The target was an SDR family oxidoreductase from the Terrabacteria group.

Target sequence: MRRQWACELGPHGVRVVTLRTGGIPESMPDVTETAPFRQQMTDATLLGRPATLADVGRVAAFVVSDHARTLTSTQVNISCGALVD

Starting binder sequence: PEVYVDKDGIIIIKGEVPLEEMVSAGVNFLAHNTPPGEDGILFAVDKGDIVYRPYLSRNAKALFRAAKRVAKKLKKEDPELRFVVLILDFSN

Folding the sequences together gives this model.
């Protein structure tokens, strides 16, 4: 339970943040057998492309930095619109 | 950088490595090693160049207990430290 953990950890200076990435075709083997699933992940996005691992890394670095120090007990949707929230 | 594995199996990396580089390495590792249906969990400490990373365990309670223990220990040395548990949810 993410809120319970954020409440328990907050007094110790620990923020708890979830990144919802959606499907990441880059992490799948690039072979014929996975092509339909990789395409399905791309087709699900609103931005016409899925997040890459580099994209996730950049957002993660921001989230853990002091620039995002107000973020805790929350989910950040970085799926390029594949996930509706 | 010093690498330490604590009693709960949490990998702690201490050293002067840029935060972005350590976080990106953790993200790449978790993206390739997180079993289906599980979350990747990264624990980060932001004090300039120091990053501590617990990594994935199906025992999330153990990871959160370790994060609390590490945060309490390190704040005794430097009460200005800030910490983040980052949960990577790769589901779609």
């Amino acid at each position: 339970m993410r809120r319970q953990w954020a409440c328990e950890l907050g007094p110790h200076g620990v923020r708890v943040v979830t990144l919802r990435t959606g499907g990441i075709p880059e992490s799948m083997p690039d072979v014929t057998e996975t092509a339909p699933f990789r395409q399905q992940m791309t087709d699900a996005t609103l931005l016409g492309r899925p997040a890459t691992l580099a994209d996730v890394g950049r957002v993660a670095a921001f989230v853990v930095s002091d620039h995002a120090r107000t973020l805790t007990s929350t989910q950040v949707n970085i799926s390029c619109g594949a996930l509706v929230d | 950088p010093e690498v330490y594995v604590d009693k709960d199996g949490i990998i702690i990396i201490k050293g002067e490595v840029p935060l972005e580089e350590m976080v990106s390495a953790g993200v790449n590792f978790l993206a390739h090693n997180t079993p289906p249906g599980e979350d990747g969990i990264l624990f980060a400490v932001d004090k300039g160049d120091i990053v501590y990373r617990p990594y994935l365990s199906r025992n999330a309670k153990a990871l959160f207990r370790a994060a609390k223990r590490v945060a309490k220990k390190l704040k005794k040395e430097d009460p200005e430290l800030r910490f983040v548990v980052l949960i990577l949810d790769f589901s779609n």

All the structures and binding outcomes described here were computed by a model, and none was measured.

The first design put tyrosine in place of Ile87, in the binder's fifth strand, and was predicted to bind more weakly. Ile87 made backbone hydrogen bonds with the target's Val17 and Leu19 and rested its side chain on Arg2 and Thr18. Tyrosine kept all of that and also reached the target's Trp5 and Val16. The extra contact brought no benefit, perhaps because a large ring suited this paired strand less well than a compact, β-branched side chain. The starting design remained the parent.

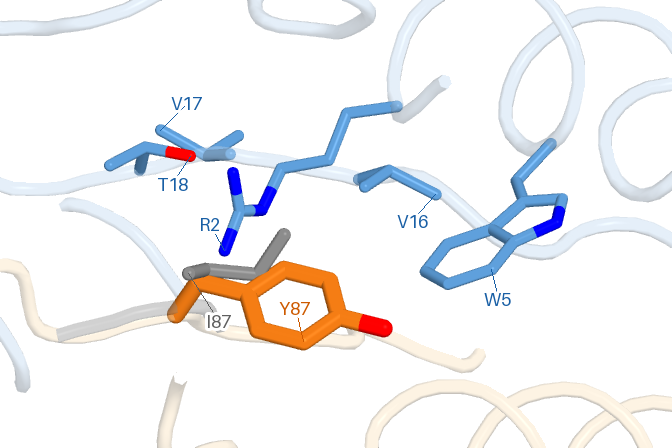
Tyrosine in place of the binder's Ile87, near target Arg2, Trp5, Val16, Val17 and Thr18, with the old side chain gray, the new one orange and target residues blue. The close-ups each come from a single predicted structure, whose polar contacts are dashed; only those that persist from model to model count as bonds in the text.

With phenylalanine in place of Ile41, in the third strand, the design was expected to be a stronger binder. Neither side chain held a steady contact with the target. Elsewhere, the binder's Lys75 left target His12, and its Phe83 lost a backbone hydrogen bond to target Gly13. The contacts did not explain the gain, though the ring may have improved the binder's own packing. This design became the parent.

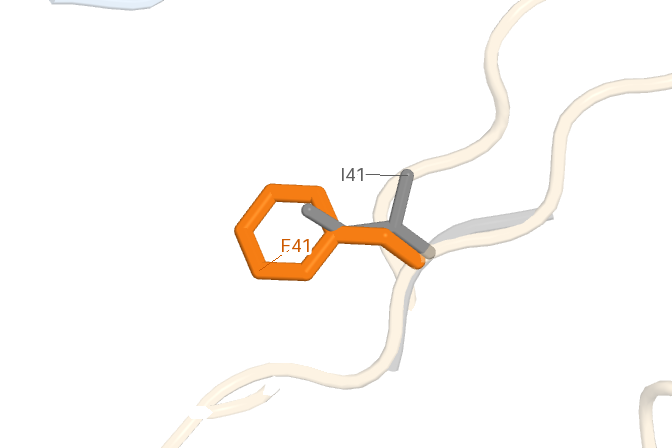
Phenylalanine in place of the binder's Ile41, with no target residue near enough to draw.

Asparagine in place of Lys72, on the second helix, left predicted binding about the same. The lysine had lain against the target's His12. Asparagine kept that contact and added a hydrogen bond, while the binder's Lys75 returned to His12 and bonded to its backbone. Such exposed hydrogen bonds may gain little over those the same groups make with water. The parent was kept.

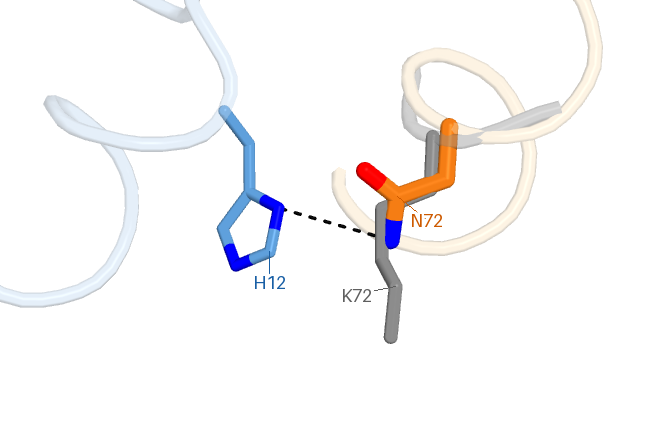
Asparagine in place of the binder's Lys72, beside target His12.

The next design had tyrosine in place of both Lys61 and Ala71 on the second helix, and asparagine in place of Asp89 in the fifth strand. It was less likely to bind, by the model. Position 61 lost its contact with target Trp5, which the binder's Val85 now touched. Tyr71, much larger than the alanine that had grazed target His12 and Val14, bonded to the His12 backbone and leaned on Val14, while the binder's Lys68 and Lys72 came away from His12. Asn89 kept the strand pairing but lost an additional hydrogen bond from its backbone to target Thr21. No single substitution could be blamed, and none was carried forward.

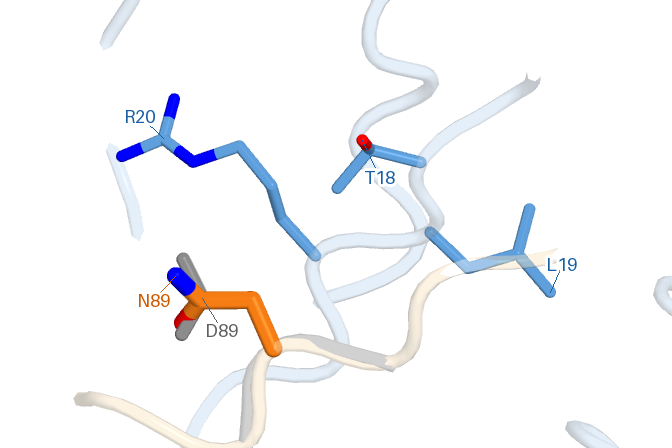
Asparagine in place of the binder's Asp89, with target Thr18, Leu19 and Arg20.

Asparagine in place of Lys68 on the second helix, together with glutamate in place of Arg82 and leucine in place of Asp89 in the fifth strand, made the design far less likely to bind, by the model. In the parent, Lys68 lay on the target's Leu9 and His12, Arg82 formed a salt bridge with its Asp66, and Asp89 paired with its Leu19 and Thr21. Glutamate would have set a negative charge near Asp66, but the model could not place this binder with confidence, so there were no new contacts to interpret. The design was dropped.

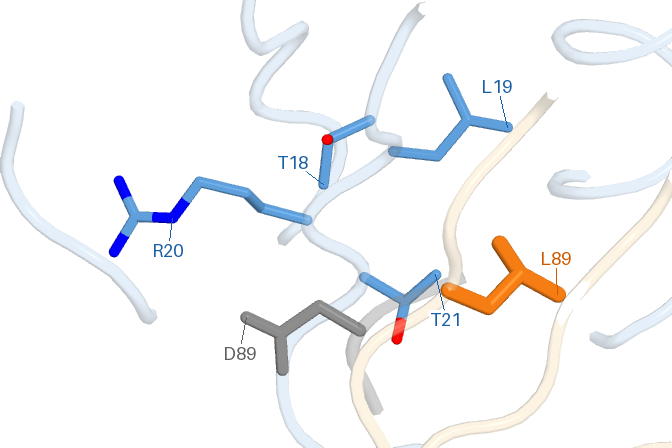
Leucine in place of the binder's Asp89, with target Thr18, Leu19, Arg20 and Thr21.

A design with leucine in place of Phe90, in the loop after the fifth strand, was expected to be a weaker binder. Phenylalanine spanned the target's Thr21 and Ile24, whereas leucine reached only Thr21, and the binder's Ala31 also lost touch with target Leu53. The smaller side chain probably covered too little of this hydrophobic patch, and Phe90 stayed.

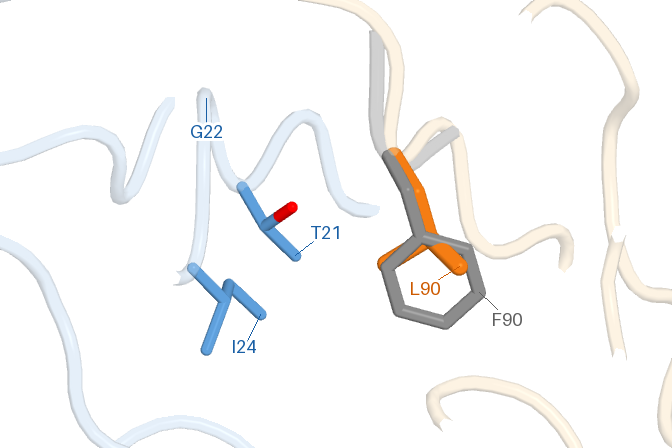
Leucine in place of the binder's Phe90, near target Thr21, Gly22 and Ile24.

Glutamine in place of Val85, in the middle of the fifth strand, gave a design predicted to bind more weakly. The backbone hydrogen bonds to the target's Arg15 and Val17 survived, but the side chain no longer sat on its Val16. A new contact between the binder's Val23 and target Ala61 did not compensate. Valine is nonpolar and favors strand geometry, and a flexible, polar glutamine probably gave up both advantages. Val85 was retained.

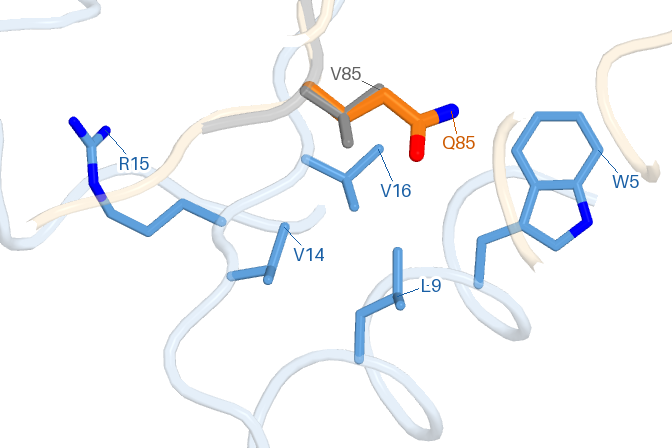
Glutamine in place of the binder's Val85, among target Trp5, Leu9, Val14, Arg15 and Val16.

Another design combined leucine in place of Lys72 on the second helix with tyrosine in place of Phe83 and asparagine in place of Leu86 in the fifth strand. It was expected to be a much weaker binder. The binder shifted on the target, and all three new side chains made only glancing contact. Position 83 lost its backbone bond to target Arg15, position 86 left the nonpolar surface of target Ala60, Val63 and Val64, and the binder's Val85 lost its pairing with target Val17. An amide would suit that surface poorly, although its effect could not be separated from the other two. The parent stood.

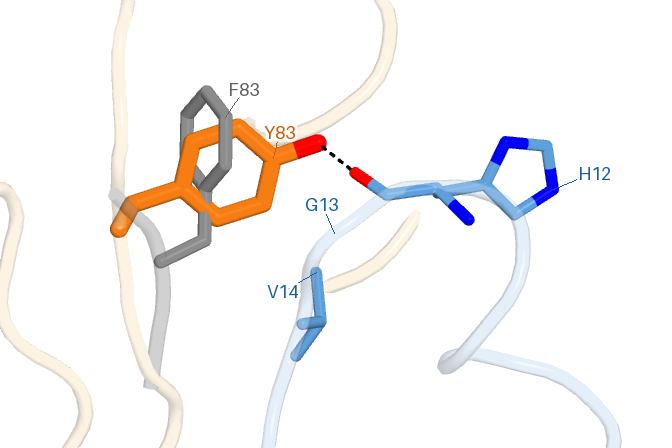
Tyrosine in place of the binder's Phe83, near target His12, Gly13 and Val14.

With methionine in place of Lys72, the design was about as likely to bind as the parent, by the model. Methionine lay on the target's His12 as lysine had, and the binder's Lys68 gained a salt bridge with target Glu8. Together with the asparagine result, this suggested that position 72 did not need a positive charge. The substitution was not adopted.

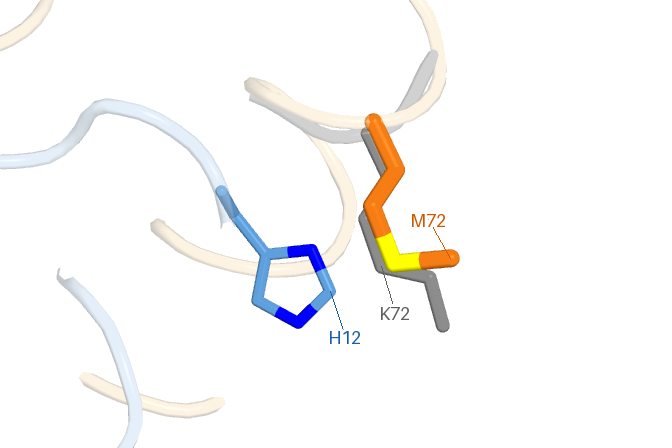
Methionine in place of the binder's Lys72, beside target His12.

Valine in place of Ile87 made no appreciable difference to predicted binding. The shorter side chain gave up the target's Arg2 but kept Thr18 and the backbone bonds to Val17 and Leu19. The Arg2 contact therefore seemed dispensable, and a compact, β-branched residue sufficient. The parent kept its isoleucine.

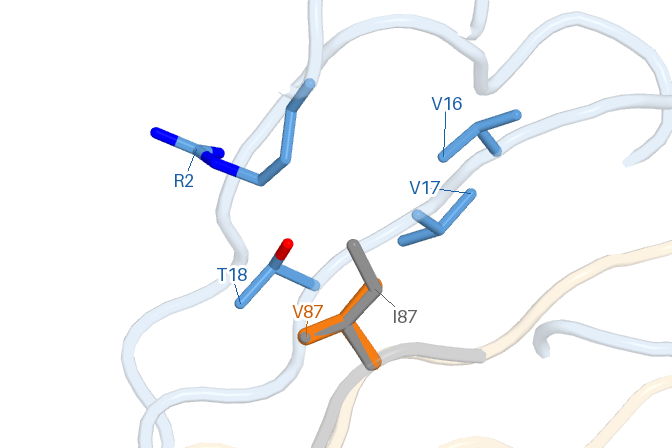
Valine in place of the binder's Ile87, with target Arg2, Val16, Val17 and Thr18.

The design with phenylalanine in place of His32, on the first helix, was predicted to bind far more weakly. Histidine had touched the target's Ser27, but phenylalanine found no steady partner and the binder moved. Along the same helix, Leu19, Glu20 and Val27 lost their contacts with the target's Val64, Ala61 and Val56, respectively. The binder's Phe43 and Ala67 picked up target Val64 and Leu9 instead. The larger, nonpolar ring may have been incompatible with the way this helix sat on the target. His32 was kept.

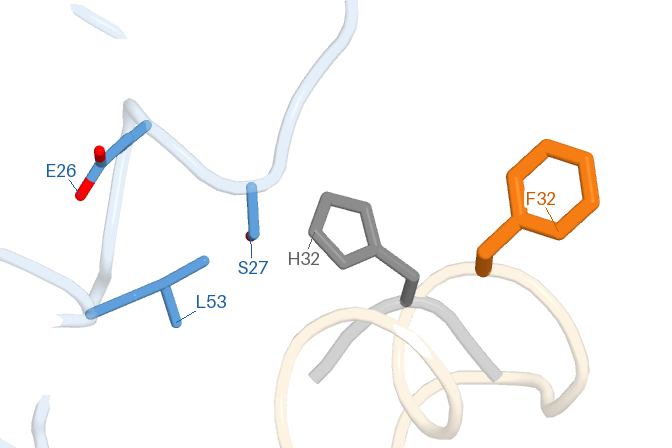
Phenylalanine in place of the binder's His32, near target Glu26, Ser27 and Leu53.

Histidine in place of Phe83, in the fifth strand, left the design much less likely to bind, by the model. The contacts gave little explanation. Histidine still touched the target's Val14 and paired with Arg15, and it traded packing against Gly13 for a backbone hydrogen bond. The binder's Val23 and Lys68 even gained contacts with target Ala61 and Glu8. Possibly a polar ring was costly where phenylalanine had packed against both the target and the binder's own core. The parent was unchanged.

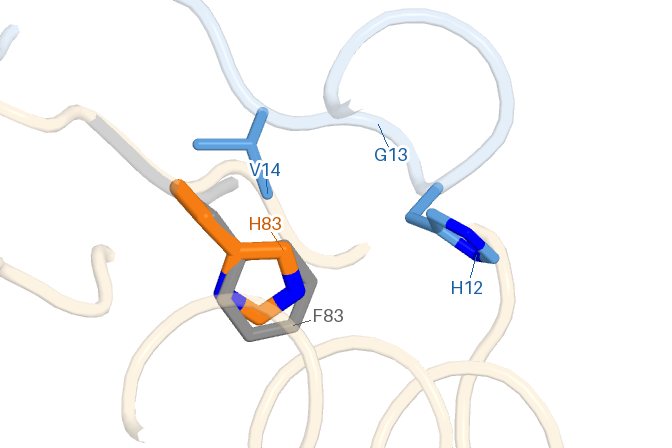
Histidine in place of the binder's Phe83, with target His12, Gly13 and Val14.

With isoleucine in place of the binder's Leu19, on the first helix, predicted binding was essentially level with the parent's. Leucine rested on the target's Val64, while isoleucine only brushed it. Close packing at this spot apparently mattered little, at least between two similar hydrophobic residues. Leucine stayed.

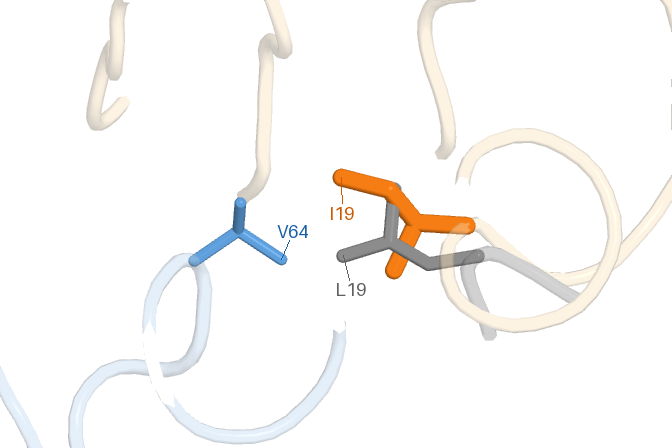
Isoleucine in place of the binder's Leu19, beside target Val64.

Asparagine in place of Lys68, this time alone, was expected to make a weaker binder. Lysine had stretched across the target's Leu9 and His12. Asparagine still touched Leu9 but met His12 through a hydrogen bond instead. The long aliphatic stem of lysine probably covered this surface better, and its charge may have suited the nearby target Glu8. Lys68 was retained.

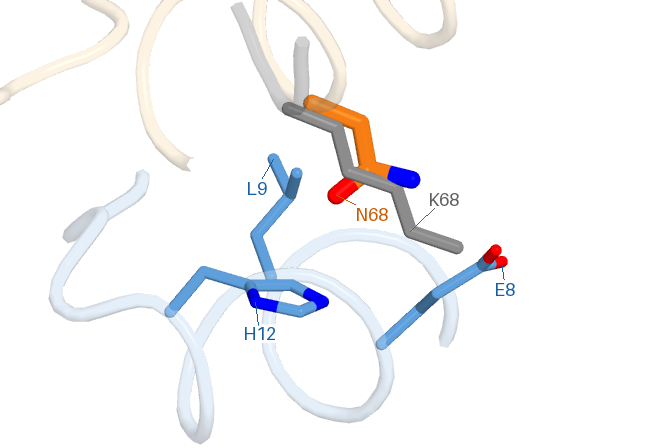
Asparagine in place of the binder's Lys68, near target Glu8, Leu9 and His12.

A design with glutamine in place of Arg53, in the fourth strand, was predicted to bind about as tightly as the parent. Neither residue made steady contact with the target, which was consistent with the charge here being unimportant. The substitution was not carried forward.

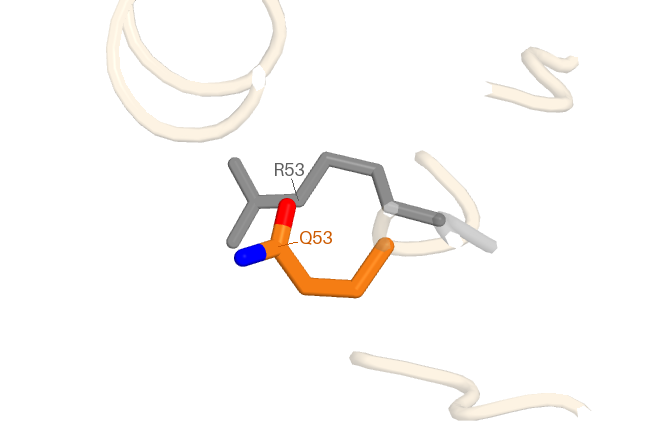
Glutamine in place of the binder's Arg53, with no target residue close enough to show.

Tyrosine in place of Ile87 was then tried on the parent carrying Phe41, and the design was predicted to bind much more weakly. As before, the ring added the target's Trp5 and Val16 to the isoleucine's contacts and preserved the strand pairing. The contacts did not explain the larger penalty, but tyrosine had now been disfavored in both backgrounds, where valine had been tolerated in this one. Ile87 stayed.

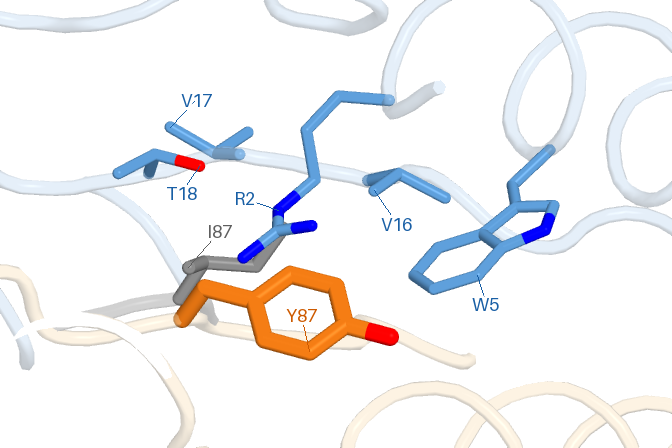
Tyrosine in place of the binder's Ile87, among target Arg2, Trp5, Val16, Val17 and Thr18.

Lysine in place of Asp46, in the third strand, produced a design predicted to bind more tightly. The aspartate had no steady target contact, whereas lysine lay along the target's Val64 and Ser65 and formed a salt bridge with Asp66. It took over that partner from the binder's Arg82. The binder's Ala44 lost target Val64, and its Leu19 gained target Ala61. Reversing the charge near an acidic residue, with added packing from the lysine's stem, plausibly accounted for the gain. This design became the parent.

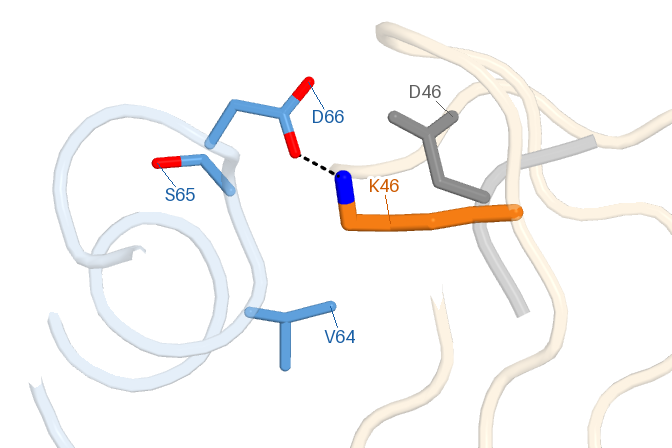
Lysine in place of the binder's Asp46, with target Val64, Ser65 and Asp66.

The following design had valine in place of Glu20 on the first helix, histidine in place of Phe43 in the third strand, and tyrosine in place of Asp89 in the fifth. It was far less likely to bind, by the model. Val20 sat more fully on the target's Ala61 than glutamate had. His43 touched target Val64, where phenylalanine had only grazed Val14. Tyr89 kept the strand pairing but, like asparagine earlier, lost the additional bond to target Thr21, and the binder's Phe83 came off target Gly13. A polar ring at position 43 may also have unsettled the binder's core, but the causes could not be separated. All three substitutions were dropped.

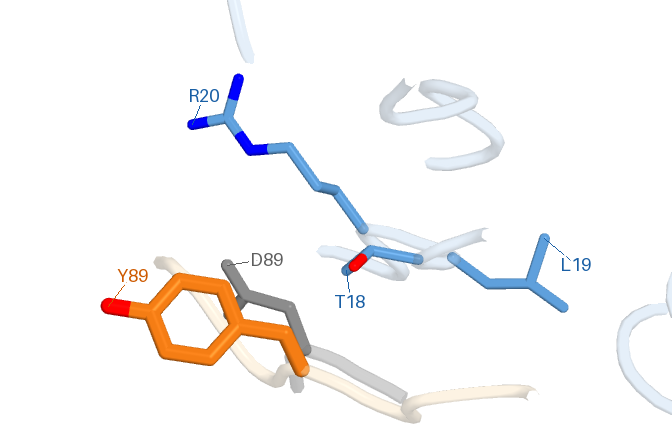
Tyrosine in place of the binder's Asp89, with target Thr18, Leu19 and Arg20.

With arginine in place of Ser24 on the first helix, valine in place of Ala44 in the third strand, and leucine in place of Pro54 in the fourth, the design was expected to be a stronger binder. Serine had hardly reached the target's Gly57, but arginine lay across Ala54 and Gly57, despite approaching the like charge of target Arg58. Val44 made proper contact with target Val64, which alanine had only brushed. Position 54 had no steady target contact before or after. The binder's Val85 and Leu86 also gained contacts with target Val14 and Val17, respectively. Fuller packing may have helped, though no one substitution could be credited. All three were kept.

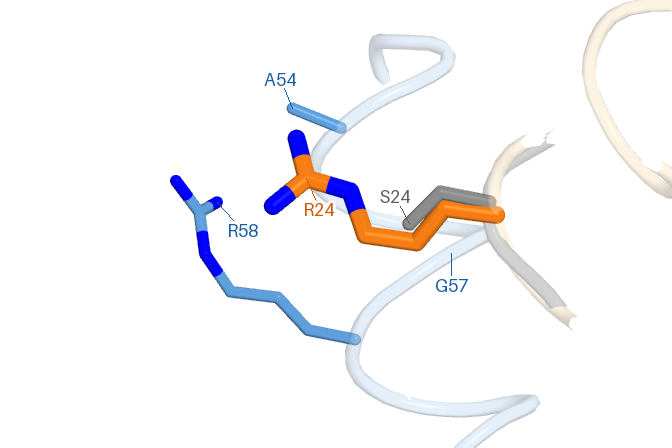
Arginine in place of the binder's Ser24, near target Ala54, Gly57 and Arg58.

That design was the best overall and was predicted to bind far more tightly than the starting one, with a confidently modelled interface. It differed from the start by Arg24, Phe41, Val44, Lys46 and Leu54.

Final binder sequence: PEVYVDKDGIIIIKGEVPLEEMVRAGVNFLAHNTPPGEDGFLFVVKKGDIVYRLYLSRNAKALFRAAKRVAKKLKKEDPELRFVVLILDFSN

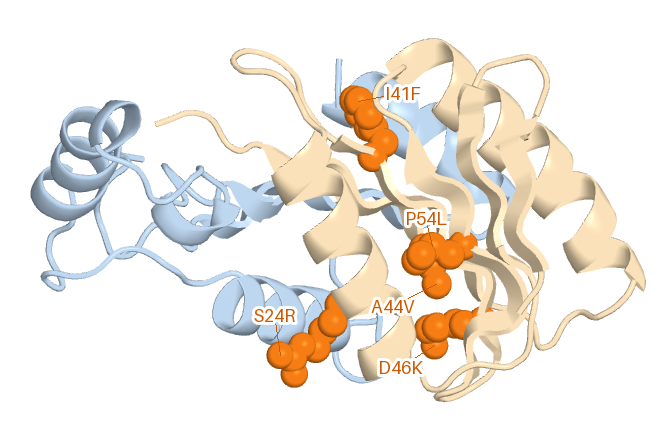
The final complex, with the target pale blue, the binder pale orange and the side chains that differ from the start shown as orange spheres.

For this target, the predictions favored a binder that paired a strand, here residues 83 to 89, with the target backbone from Arg15 to Thr21. Along it they preferred phenylalanine at 83, valine at 85 and a compact, β-branched residue at 87, followed by phenylalanine at 90 to reach target Ile24. Leu86 and Asp89 were replaced only alongside other residues, always unfavorably, so the case for keeping them was less direct.

On one side of that strand, the favored design covered the target helix from Leu53 to Val64 with largely nonpolar contacts from binder positions 19, 23, 24, 27, 31 and 44. His32 lay against target Ser27, and a lysine at 46 met target Asp66. On the other side, the binder's Phe64 and Lys68 covered target Trp5, Leu9 and His12, while position 72 accepted lysine, asparagine or methionine. Away from the interface, phenylalanine was preferred to isoleucine at 41.

The predictions argued against polar side chains at 83 and 85, tyrosine at 87, phenylalanine at 32, and the smaller leucine at 90 or asparagine at 68. Extra contacts or hydrogen bonds alone were a poor guide to which design the model would favor.